# Mutating an antibody Fv against a DUF3363 protein

The target is a DUF3363 domain-containing protein from Hyphomonadaceae, and the sequence used may be just one domain of it. Its site combines a helical stretch near the N-terminus, the loop that follows, and a second, charged loop further along the chain.

Target sequence: MRLEELRRAAAGETNQSGRKYAALETGERFEGVFERTADLAQGRMAIIANEKAFAMVPWRPDLERQRGRSLVIEARERGISWTLPGGRQRGIGR

Starting Fv: VH: EVQLQQSGPELVKPGASVKISCKASGYTFTSRSMNWMKQSPEKSLEWIGEIGNRYGGTTDNQKFKAKATLTVDKSSSTAYMQLKSLTSEDSAVYYCARGRLKYWGQGTSVTVSS VL: DIVLTQSPASLAVSLGQRATISCRASESASEDLLSYAQWYQQKPGQPPKVLIYAADFLASGVPARFSGSGSGTDFSLNIHPVEEDDIAMYFCQQDHGNIVTFGGGTKLEIK

A model of the two together, with the target as the first chain:
Amino acid sequence: MRLEELRRAAAGETNQSGRKYAALETGERFEGVFERTADLAQGRMAIIANEKAFAMVPWRPDLERQRGRSLVIEARERGISWTLPGGRQRGIGR
Amino acid sequence: EVQLQQSGPELVKPGASVKISCKASGYTFTSRSMNWMKQSPEKSLEWIGEIGNRYGGTTDNQKFKAKATLTVDKSSSTAYMQLKSLTSEDSAVYYCARGRLKYWGQGTSVTVSS
Amino acid sequence: DIVLTQSPASLAVSLGQRATISCRASESASEDLLSYAQWYQQKPGQPPKVLIYAADFLASGVPARFSGSGSGTDFSLNIHPVEEDDIAMYFCQQDHGNIVTFGGGTKLEIK
Repeated sequence: MRLEELRRAAAGETNQSGRKYAALETGERFEGVFERTADLAQGRMAIIANEKAFAMVPWRPDLERQRGRSLVIEARERGISWTLPGGRQRGIGR
Repeated sequence: EVQLQQSGPELVKPGASVKISCKASGYTFTSRSMNWMKQSPEKSLEWIGEIGNRYGGTTDNQKFKAKATLTVDKSSSTAYMQLKSLTSEDSAVYYCARGRLKYWGQGTSVTVSS
Repeated sequence: DIVLTQSPASLAVSLGQRATISCRASESASEDLLSYAQWYQQKPGQPPKVLIYAADFLASGVPARFSGSGSGTDFSLNIHPVEEDDIAMYFCQQDHGNIVTFGGGTKLEIK
């Protein structure tokens, strides 16, 4: 059920944006703009997108301050971390 | 109100080159990519390639790598495809389409005749 | 090279009956979360129109008599009941990594 809800949300975003869902494994990085949020039963998700792909990561209040900005996110075993391009790491997920 | 407006029909001789334009409106051009397709007279569709509109990076179908060159002009929100060394086998309708192909241009007919 | 085989090439179906079109790939179109297979309808003089995206999701404004199914290498489009407006060409399209491939098309006719 949780995976199916995520699948439906990702498919909807693919259809709406014309981008491909980027599944991130622990340690993988993704550069994009924090464009949107999606509210799922499992929690609010931030949509980070570039011209070809998007990632869906758990939303957090500290991430919200970066809406509209380009970020480099990294998947962690528990949550995410993120930095601004060319900058030091600004946030670490829990 | 996403719209993709392609340039008009081309009638050309073998060996010539053509450059097809695809002008985008109704969205932030640099936030998406553009795909190009060929549809031959038998109605078969072939993917030519995809270009990222922000950085210009391409992913090409190897079959078309020597035939087609994809570019973008960010300032005019326009994607281009140049076809070179045309032969009669290049006669087709060519389409641009955004991203995962929900929005398509109207098509550009290219006719190569001797 | 990825080969996408669509069958049949031509299909004649009575009004109200079921039409099924299949699409098989030499490599899987299914990724971790999504299967990147789409189905299009094309009428003469028009660009293709998306019917089904991500294997089994119905596009907005498309009648519920269209449905998609499948995963991995094998995908299907189902039309039931078939109506006169469904006379068209149908294409499958799949993404494999960043490579896009199309099926050869199926002409649907009413018999």

Binder residues are marked heavy or light and are numbered sequentially along each chain, without an antibody numbering scheme. All structures and binding outcomes here are computed rather than measured. Each variant is made from, and compared with, the best design so far, called the incumbent.

## Heavy Gly99Arg; light Tyr53Arg and Phe57Asn

With heavy Gly99Arg and light Tyr53Arg and Phe57Asn, the Fv is predicted to end up binding far worse. In the incumbent, light Tyr53 and Phe57 cover target Ala11 and its helical neighbours, while heavy Gly99 grazes target Gly18. The variant has no reliable pose, but losing aromatic packing and adding positive charge near an arginine-rich helix are plausible causes.

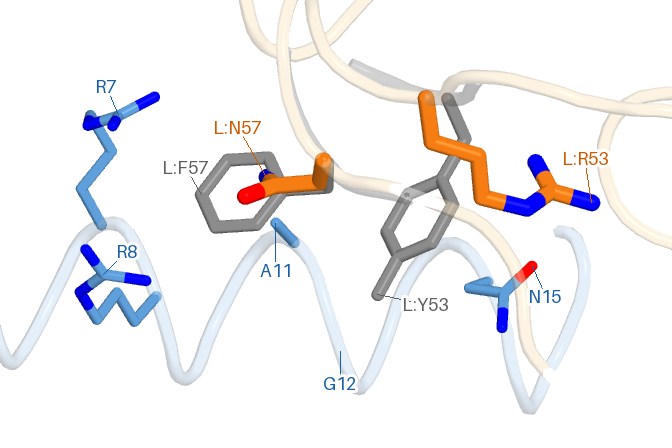
Light Tyr53Arg and Phe57Asn are laid onto the earlier pose near target Arg7, Ala11 and Asn15, with old side chains gray, new ones orange and target residues blue. These views use one predicted model apiece and draw its polar contacts as dashes; the description keeps to bonds found in a majority of the models.

## Heavy Ser31Gly, Arg32His, Asn53Ser and Arg54Asp

Heavy Ser31Gly, Arg32His, Asn53Ser and Arg54Asp make predicted binding weaker. Heavy Ser31 and Arg32 originally hydrogen-bond to target Arg19 and Ser17, respectively, and the other pair lies at the edge of target Glu51. An aspartate there might repel the glutamate, although the new complex is too uncertain to show this.

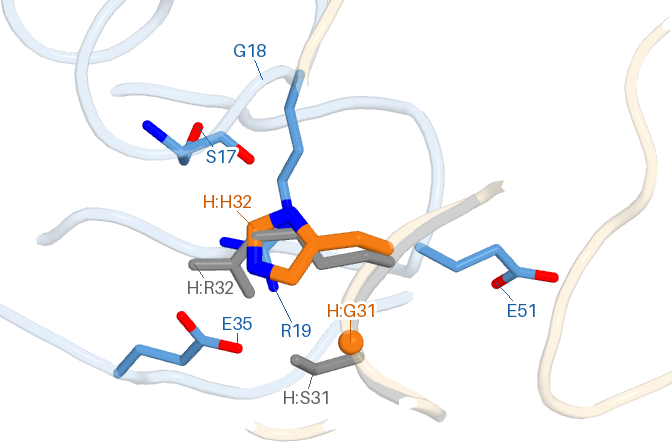
Heavy Arg32His and Ser31Gly are overlaid on the earlier pose beside target Ser17 and Arg19.

## Heavy Ser33Tyr, Ile51Trp and Lys102Leu; light Asp32Val

Relative to the incumbent, heavy Ser33Tyr, Ile51Trp and Lys102Leu with light Asp32Val greatly weaken the modelled association. Beforehand, heavy Ser33 bonds backbone to backbone with target Glu51, heavy Lys102 rests on target Asn15, and light Asp32 meets target Ala23. Heavy Ile51 has no stable target contact. No dependable pose emerges, so crowding by the new aromatic rings remains a conjecture.

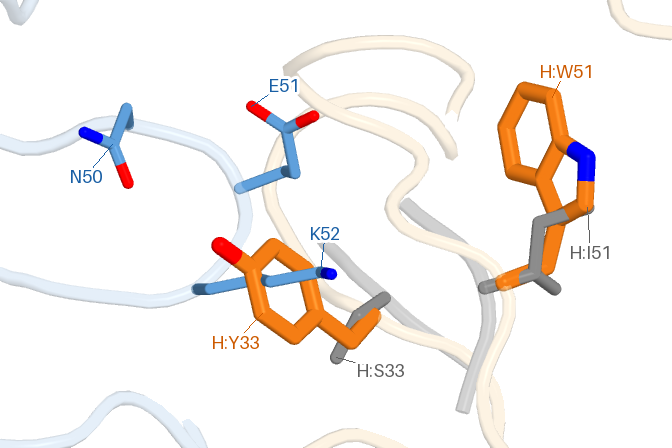
Heavy Ser33Tyr and Ile51Trp are placed on the earlier pose near target Asn50, Glu51 and Lys52.

## Heavy Ser31Asn and Ser33Asp; light Tyr36His and Gly97Asp

As for heavy Ser31Asn and Ser33Asp with light Tyr36His and Gly97Asp, predicted binding ends up far worse. Light Tyr36 originally lies against target Thr14 and Lys20 and hydrogen-bonds to the backbone of target Tyr21. The shorter histidine may not span that distance, and heavy Asp33 would put an acid beside target Glu51. Neither idea can be checked, because the variant cannot be placed confidently.

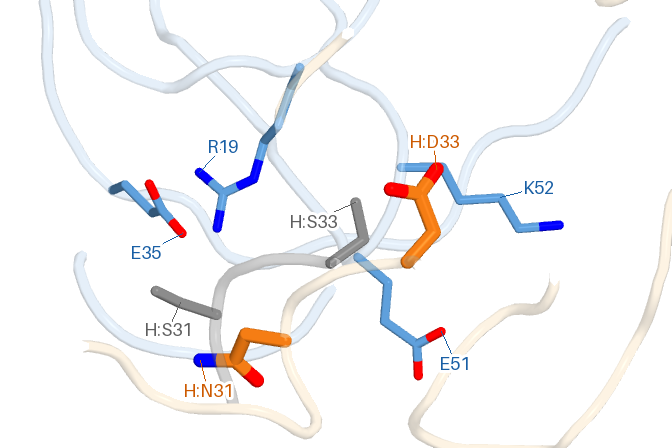
Heavy Ser31Asn and Ser33Asp appear with target Arg19, Glu51 and Lys52.

## Heavy Tyr55Ser; light Ser30Tyr

Heavy Tyr55Ser and light Ser30Tyr make computed binding stronger, and this variant replaces the starting design as incumbent. Where heavy Tyr55 only brushes target Glu51, serine forms hydrogen bonds to it through both backbone and side chain. A short hydroxyl donor suits a carboxylate lying close to the loop. Light position 30 has no steady contact before or after, so the serine is the likelier contributor, though it is not tested alone.

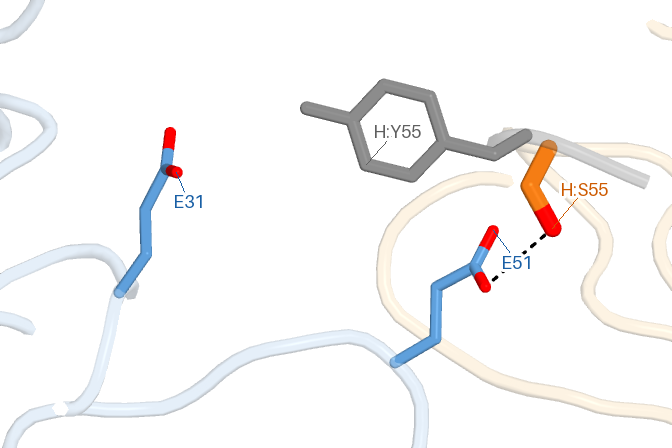
Heavy Tyr55Ser is shown with target Glu31 and Glu51.

## Heavy Arg54Asn and Ser55Tyr

Compared with the incumbent, heavy Arg54Asn and Ser55Tyr weaken the predicted association. Heavy Asn54 keeps the backbone bond to target Glu51 and adds packing, but the restored tyrosine lacks serine's side-chain bond. Heavy Arg100 also loses its backbone bond to target Gly18. The result is consistent with a useful role for heavy Ser55.

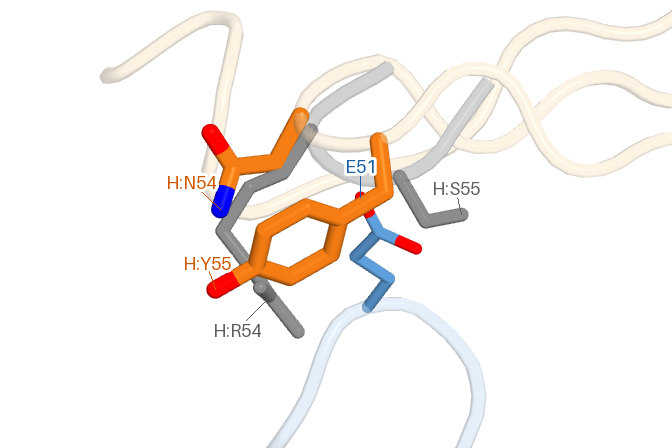
Heavy Arg54Asn and Ser55Tyr are drawn beside target Glu51.

## Heavy Asn53Thr; light Leu34Asn and Tyr36Arg

With heavy Asn53Thr and light Leu34Asn and Tyr36Arg, the Fv is expected to bind far worse. In the incumbent, the heavy Asn53 backbone bonds to target Glu51, light Leu34 covers target Ala10 and Ala11, and light Tyr36 lies along target Lys20. The new pose is unresolved, but asparagine seems a poor partner for alanine methyl groups, and arginine could repel the lysine.

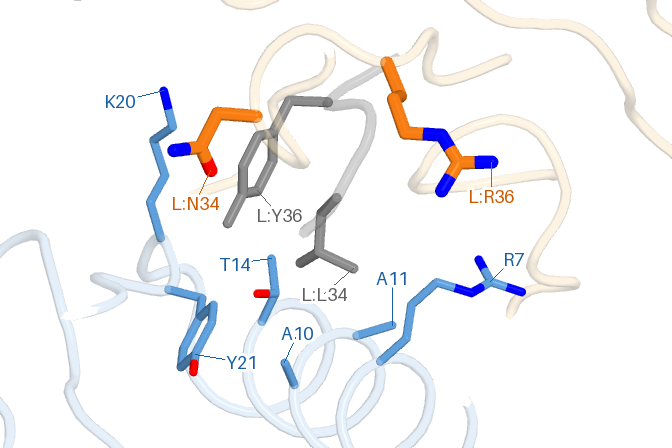
Light Leu34Asn and Tyr36Arg are superimposed on the earlier pose near target Ala10, Ala11, Lys20 and Tyr21.

## Heavy Arg54Gly and Gly99Arg

Heavy Arg54Gly and Gly99Arg make modelled binding weaker. Heavy Gly54 retains the backbone bond to target Glu51, and heavy Arg99 still only skims target Gly18. However, the flanking heavy Arg98 and Arg100 lose their bonds to the backbones of target Gln16 and Gly18, suggesting that a large residue between them disturbs CDR-H3.

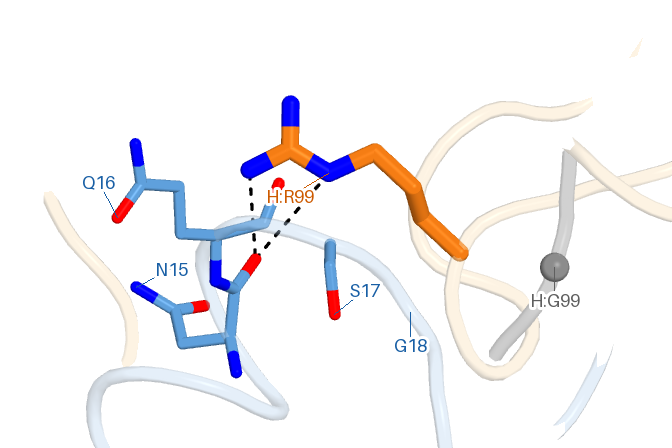
Heavy Gly99Arg is shown with target Asn15 through Gly18.

## Heavy Arg32His and Ser33Thr; light Ala59Gln

Relative to the incumbent, heavy Arg32His and Ser33Thr with light Ala59Gln strengthen the predicted association, and all are carried forward. Heavy His32 preserves the hydrogen bond and packing at target Ser17 while removing a positive charge close to target Arg19. Heavy Thr33 touches target Glu51 as well as Lys52, and light Gln59 reaches target Asn15 with a hydrogen bond that alanine's side chain cannot make. Any of these changes could contribute.

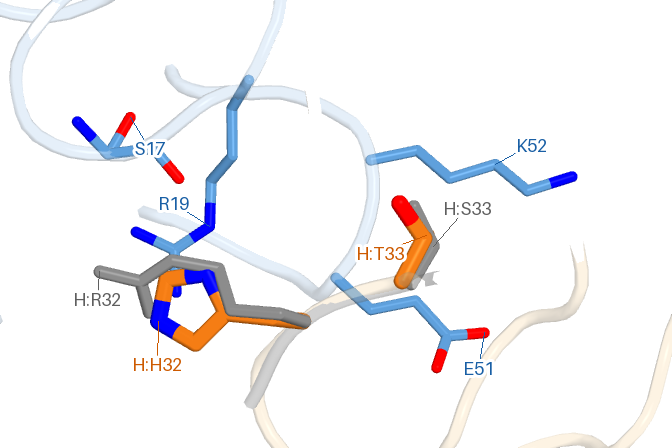
Heavy Arg32His and Ser33Thr appear with target Ser17, Arg19, Glu51 and Lys52.

## Heavy Asn53Asp, Arg54Pro and Ser55Leu

As for heavy Asn53Asp, Arg54Pro and Ser55Leu, computed binding ends up worse. All three original residues hydrogen-bond to target Glu51, but afterwards only heavy Asp53 does. Proline has no backbone amide hydrogen and leucine no hydroxyl, which probably explains the looser hold on the glutamate.

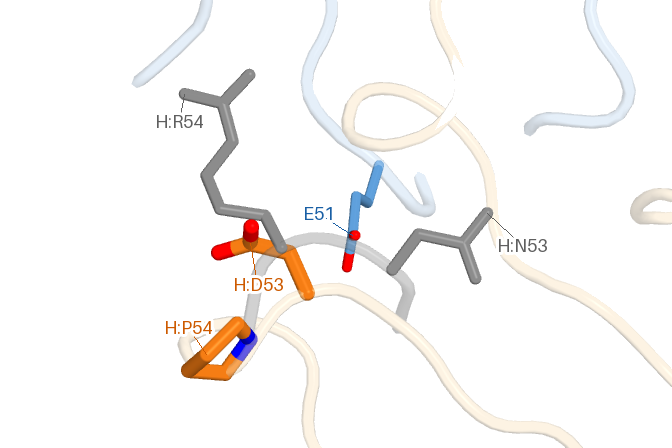
Heavy Asn53Asp and Arg54Pro are drawn with target Glu51.

## Heavy Thr59Leu and Lys102Leu; light Tyr53Glu and Asp95Glu

Heavy Thr59Leu and Lys102Leu with light Tyr53Glu and Asp95Glu make predicted binding much weaker. In the incumbent, heavy Lys102 and light Tyr53 both press against target Asn15, light Asp95 forms a salt bridge with target Lys20, and heavy Thr59 is peripheral. No trustworthy pose remains, perhaps because the packing around target Asn15 is altered from both chains at once.

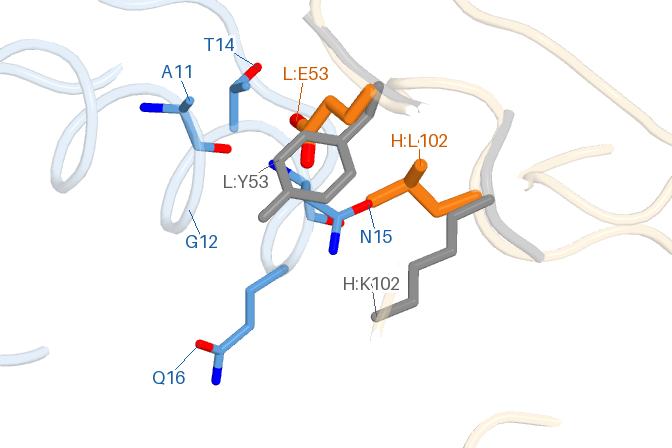
Light Tyr53Glu and heavy Lys102Leu are laid onto the earlier pose near target Ala11 and Asn15.

## Heavy Thr30Asp, Arg98Asn and Gly99Val; light Asp56Trp

Against the incumbent, heavy Thr30Asp, Arg98Asn and Gly99Val with light Asp56Trp weaken the modelled association. Heavy Asn98 loses arginine's bond to the target Gln16 backbone, and light Trp56 replaces a salt bridge to target Arg7 with packing. Heavy Val99 gains contact with target Ser17, while heavy position 30 stays marginal. The added contacts apparently do not repay those lost.

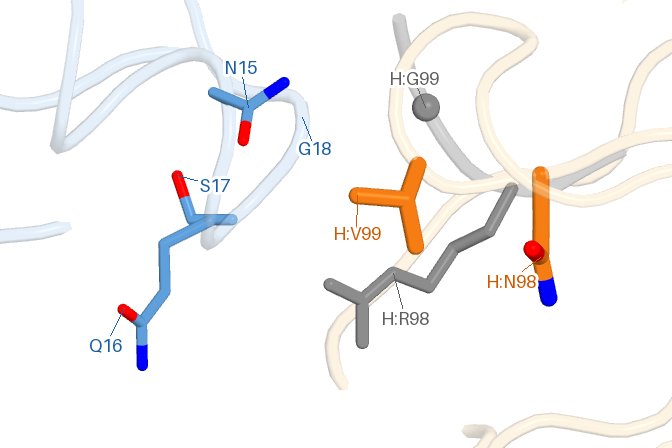
Heavy Gly99Val and Arg98Asn are shown near target Gln16, Ser17 and Gly18.

## Heavy Gly52Tyr; light Tyr53Gln and Gly97Tyr

With heavy Gly52Tyr and light Tyr53Gln and Gly97Tyr, the Fv is predicted to end up binding far worse. Heavy Gly52 and light Gly97 sit just within reach of target Glu51 and Lys20, respectively, where tyrosines may not fit. The pose is again uncertain, as with the earlier variants that remove the light Tyr53 ring from target Ala11 and Asn15.

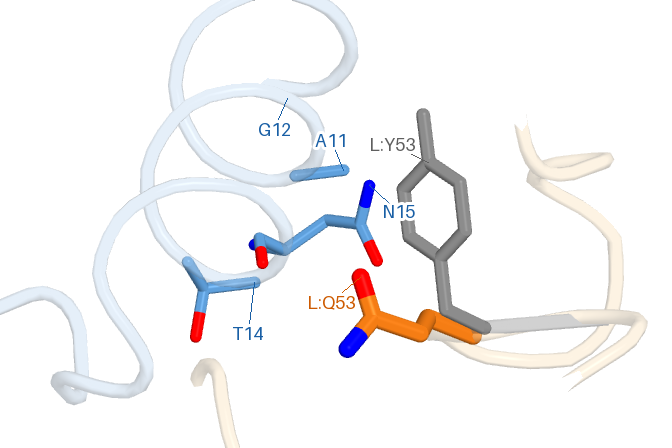
Light Tyr53Gln is overlaid on the earlier pose beside target Ala11 and Asn15.

## Heavy Ser31Gly and Arg54Gly; light Asp95Ser and Asn98Asp

Heavy Ser31Gly and Arg54Gly with light Asp95Ser and Asn98Asp make predicted binding stronger, giving a new incumbent. The glycines keep the backbone bonds to target Arg19 and Glu51, which need no side chain. Light Ser95 gives up a salt bridge and backbone bond to target Lys20, but the light Gly97 backbone now bonds to that lysine. Light Asp98 and heavy Glu50 both gain salt bridges to target Lys52, a plausible source of the improvement.

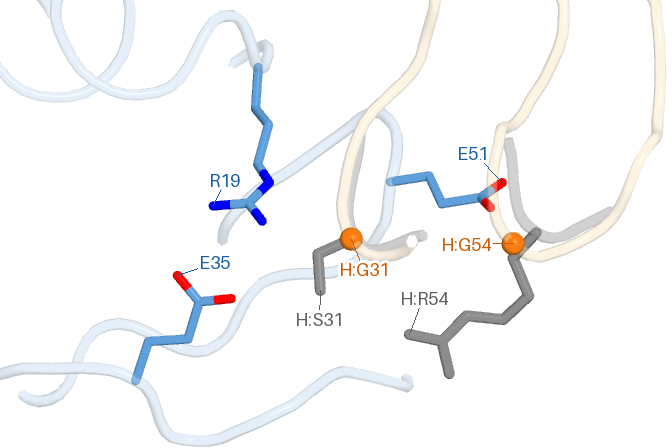
Heavy Ser31Gly and Arg54Gly appear with target Arg19, Glu35 and Glu51.

## Heavy Asn53Gly and Arg100Phe; light Leu34Ile and Ser35Asn

Relative to the incumbent, heavy Asn53Gly and Arg100Phe with light Leu34Ile and Ser35Asn strengthen the computed association, and all are kept. Heavy Phe100 lies across target Gly18, Arg19 and Lys20, whereas arginine covers target Thr14, Gly18 and Arg19. A neutral ring may suit this basic loop better than another cation. Light Ile34 adds contact with target Tyr21 as light Leu33 loses it, heavy Gly53 retains the backbone bond to target Glu51, and light Asn35 makes no lasting contact.

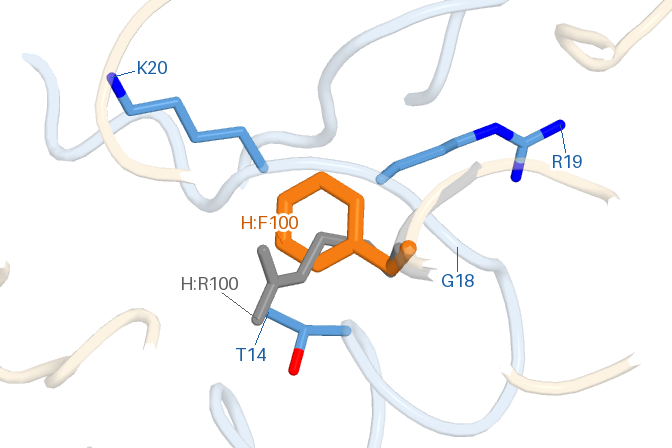
Heavy Arg100Phe is drawn with target Thr14, Gly18, Arg19 and Lys20.

## Heavy Thr33Met; light Asp32Tyr and Gln59Thr

As for heavy Thr33Met with light Asp32Tyr and Gln59Thr, modelled binding ends up worse. Heavy Met33 extends its packing from target Glu51 to Lys52, but light Tyr32 loses contact with target Tyr21, and the shorter light Thr59 no longer bonds to target Asn15. These losses may outweigh the gain.

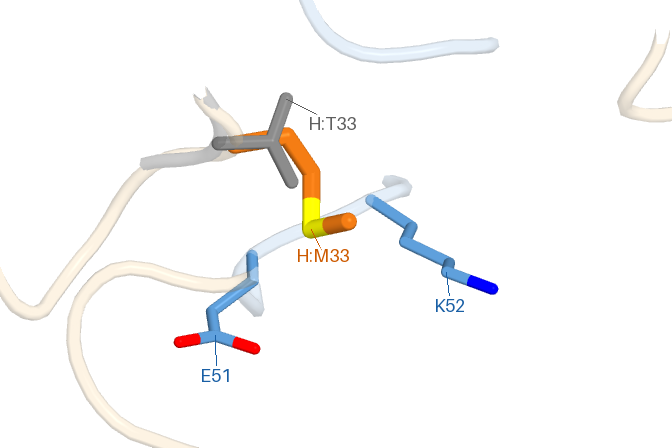
Heavy Thr33Met is shown beside target Glu51 and Lys52.

## The final design and what the target favors

The best design is the variant that introduces heavy Phe100, and it is predicted to bind far better than the start, with a confidently modelled interface. It carries heavy Ser31Gly, Arg32His, Ser33Thr, Asn53Gly, Arg54Gly, Tyr55Ser and Arg100Phe, together with light Ser30Tyr, Leu34Ile, Ser35Asn, Ala59Gln, Asp95Ser and Asn98Asp.

Final Fv: VH: EVQLQQSGPELVKPGASVKISCKASGYTFTGHTMNWMKQSPEKSLEWIGEIGGGSGGTTDNQKFKAKATLTVDKSSSTAYMQLKSLTSEDSAVYYCARGFLKYWGQGTSVTVSS VL: DIVLTQSPASLAVSLGQRATISCRASESAYEDLINYAQWYQQKPGQPPKVLIYAADFLQSGVPARFSGSGSGTDFSLNIHPVEEDDIAMYFCQQSHGDIVTFGGGTKLEIK

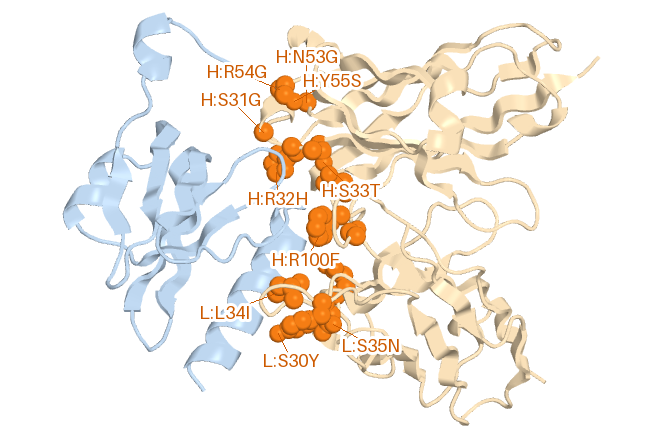
The final complex shows the target in pale blue and the binder in pale orange, with side chains that differ from the start as orange spheres.

Because no mutation is tested alone, the preferences at individual positions are inferences. Along the target helix, the predictions favor aliphatic side chains at light 33 and 34 and aromatic rings at light 53 and 57. Polar partners border this patch: light Asp56 for target Arg7, and light Gln59 and heavy Lys102 for target Asn15.

From target Gln16 to Tyr21, they favor hydrogen bonds to the target backbone from heavy Arg98, heavy His32 and light Tyr36, with uncharged packing from heavy Phe100 and an acid, light Glu31, facing target Lys20. Target Glu51 is best served by small residues at heavy 53 to 55 that offer backbone bonds and a serine hydroxyl, with a compact threonine at heavy 33. Target Lys52 pairs with acids at heavy 50 and light 98.

The predictions disfavor variants that replace light Tyr36, light Tyr53 or heavy Lys102, enlarge heavy Gly99 or heavy Ser55, or put proline in the loop that holds target Glu51.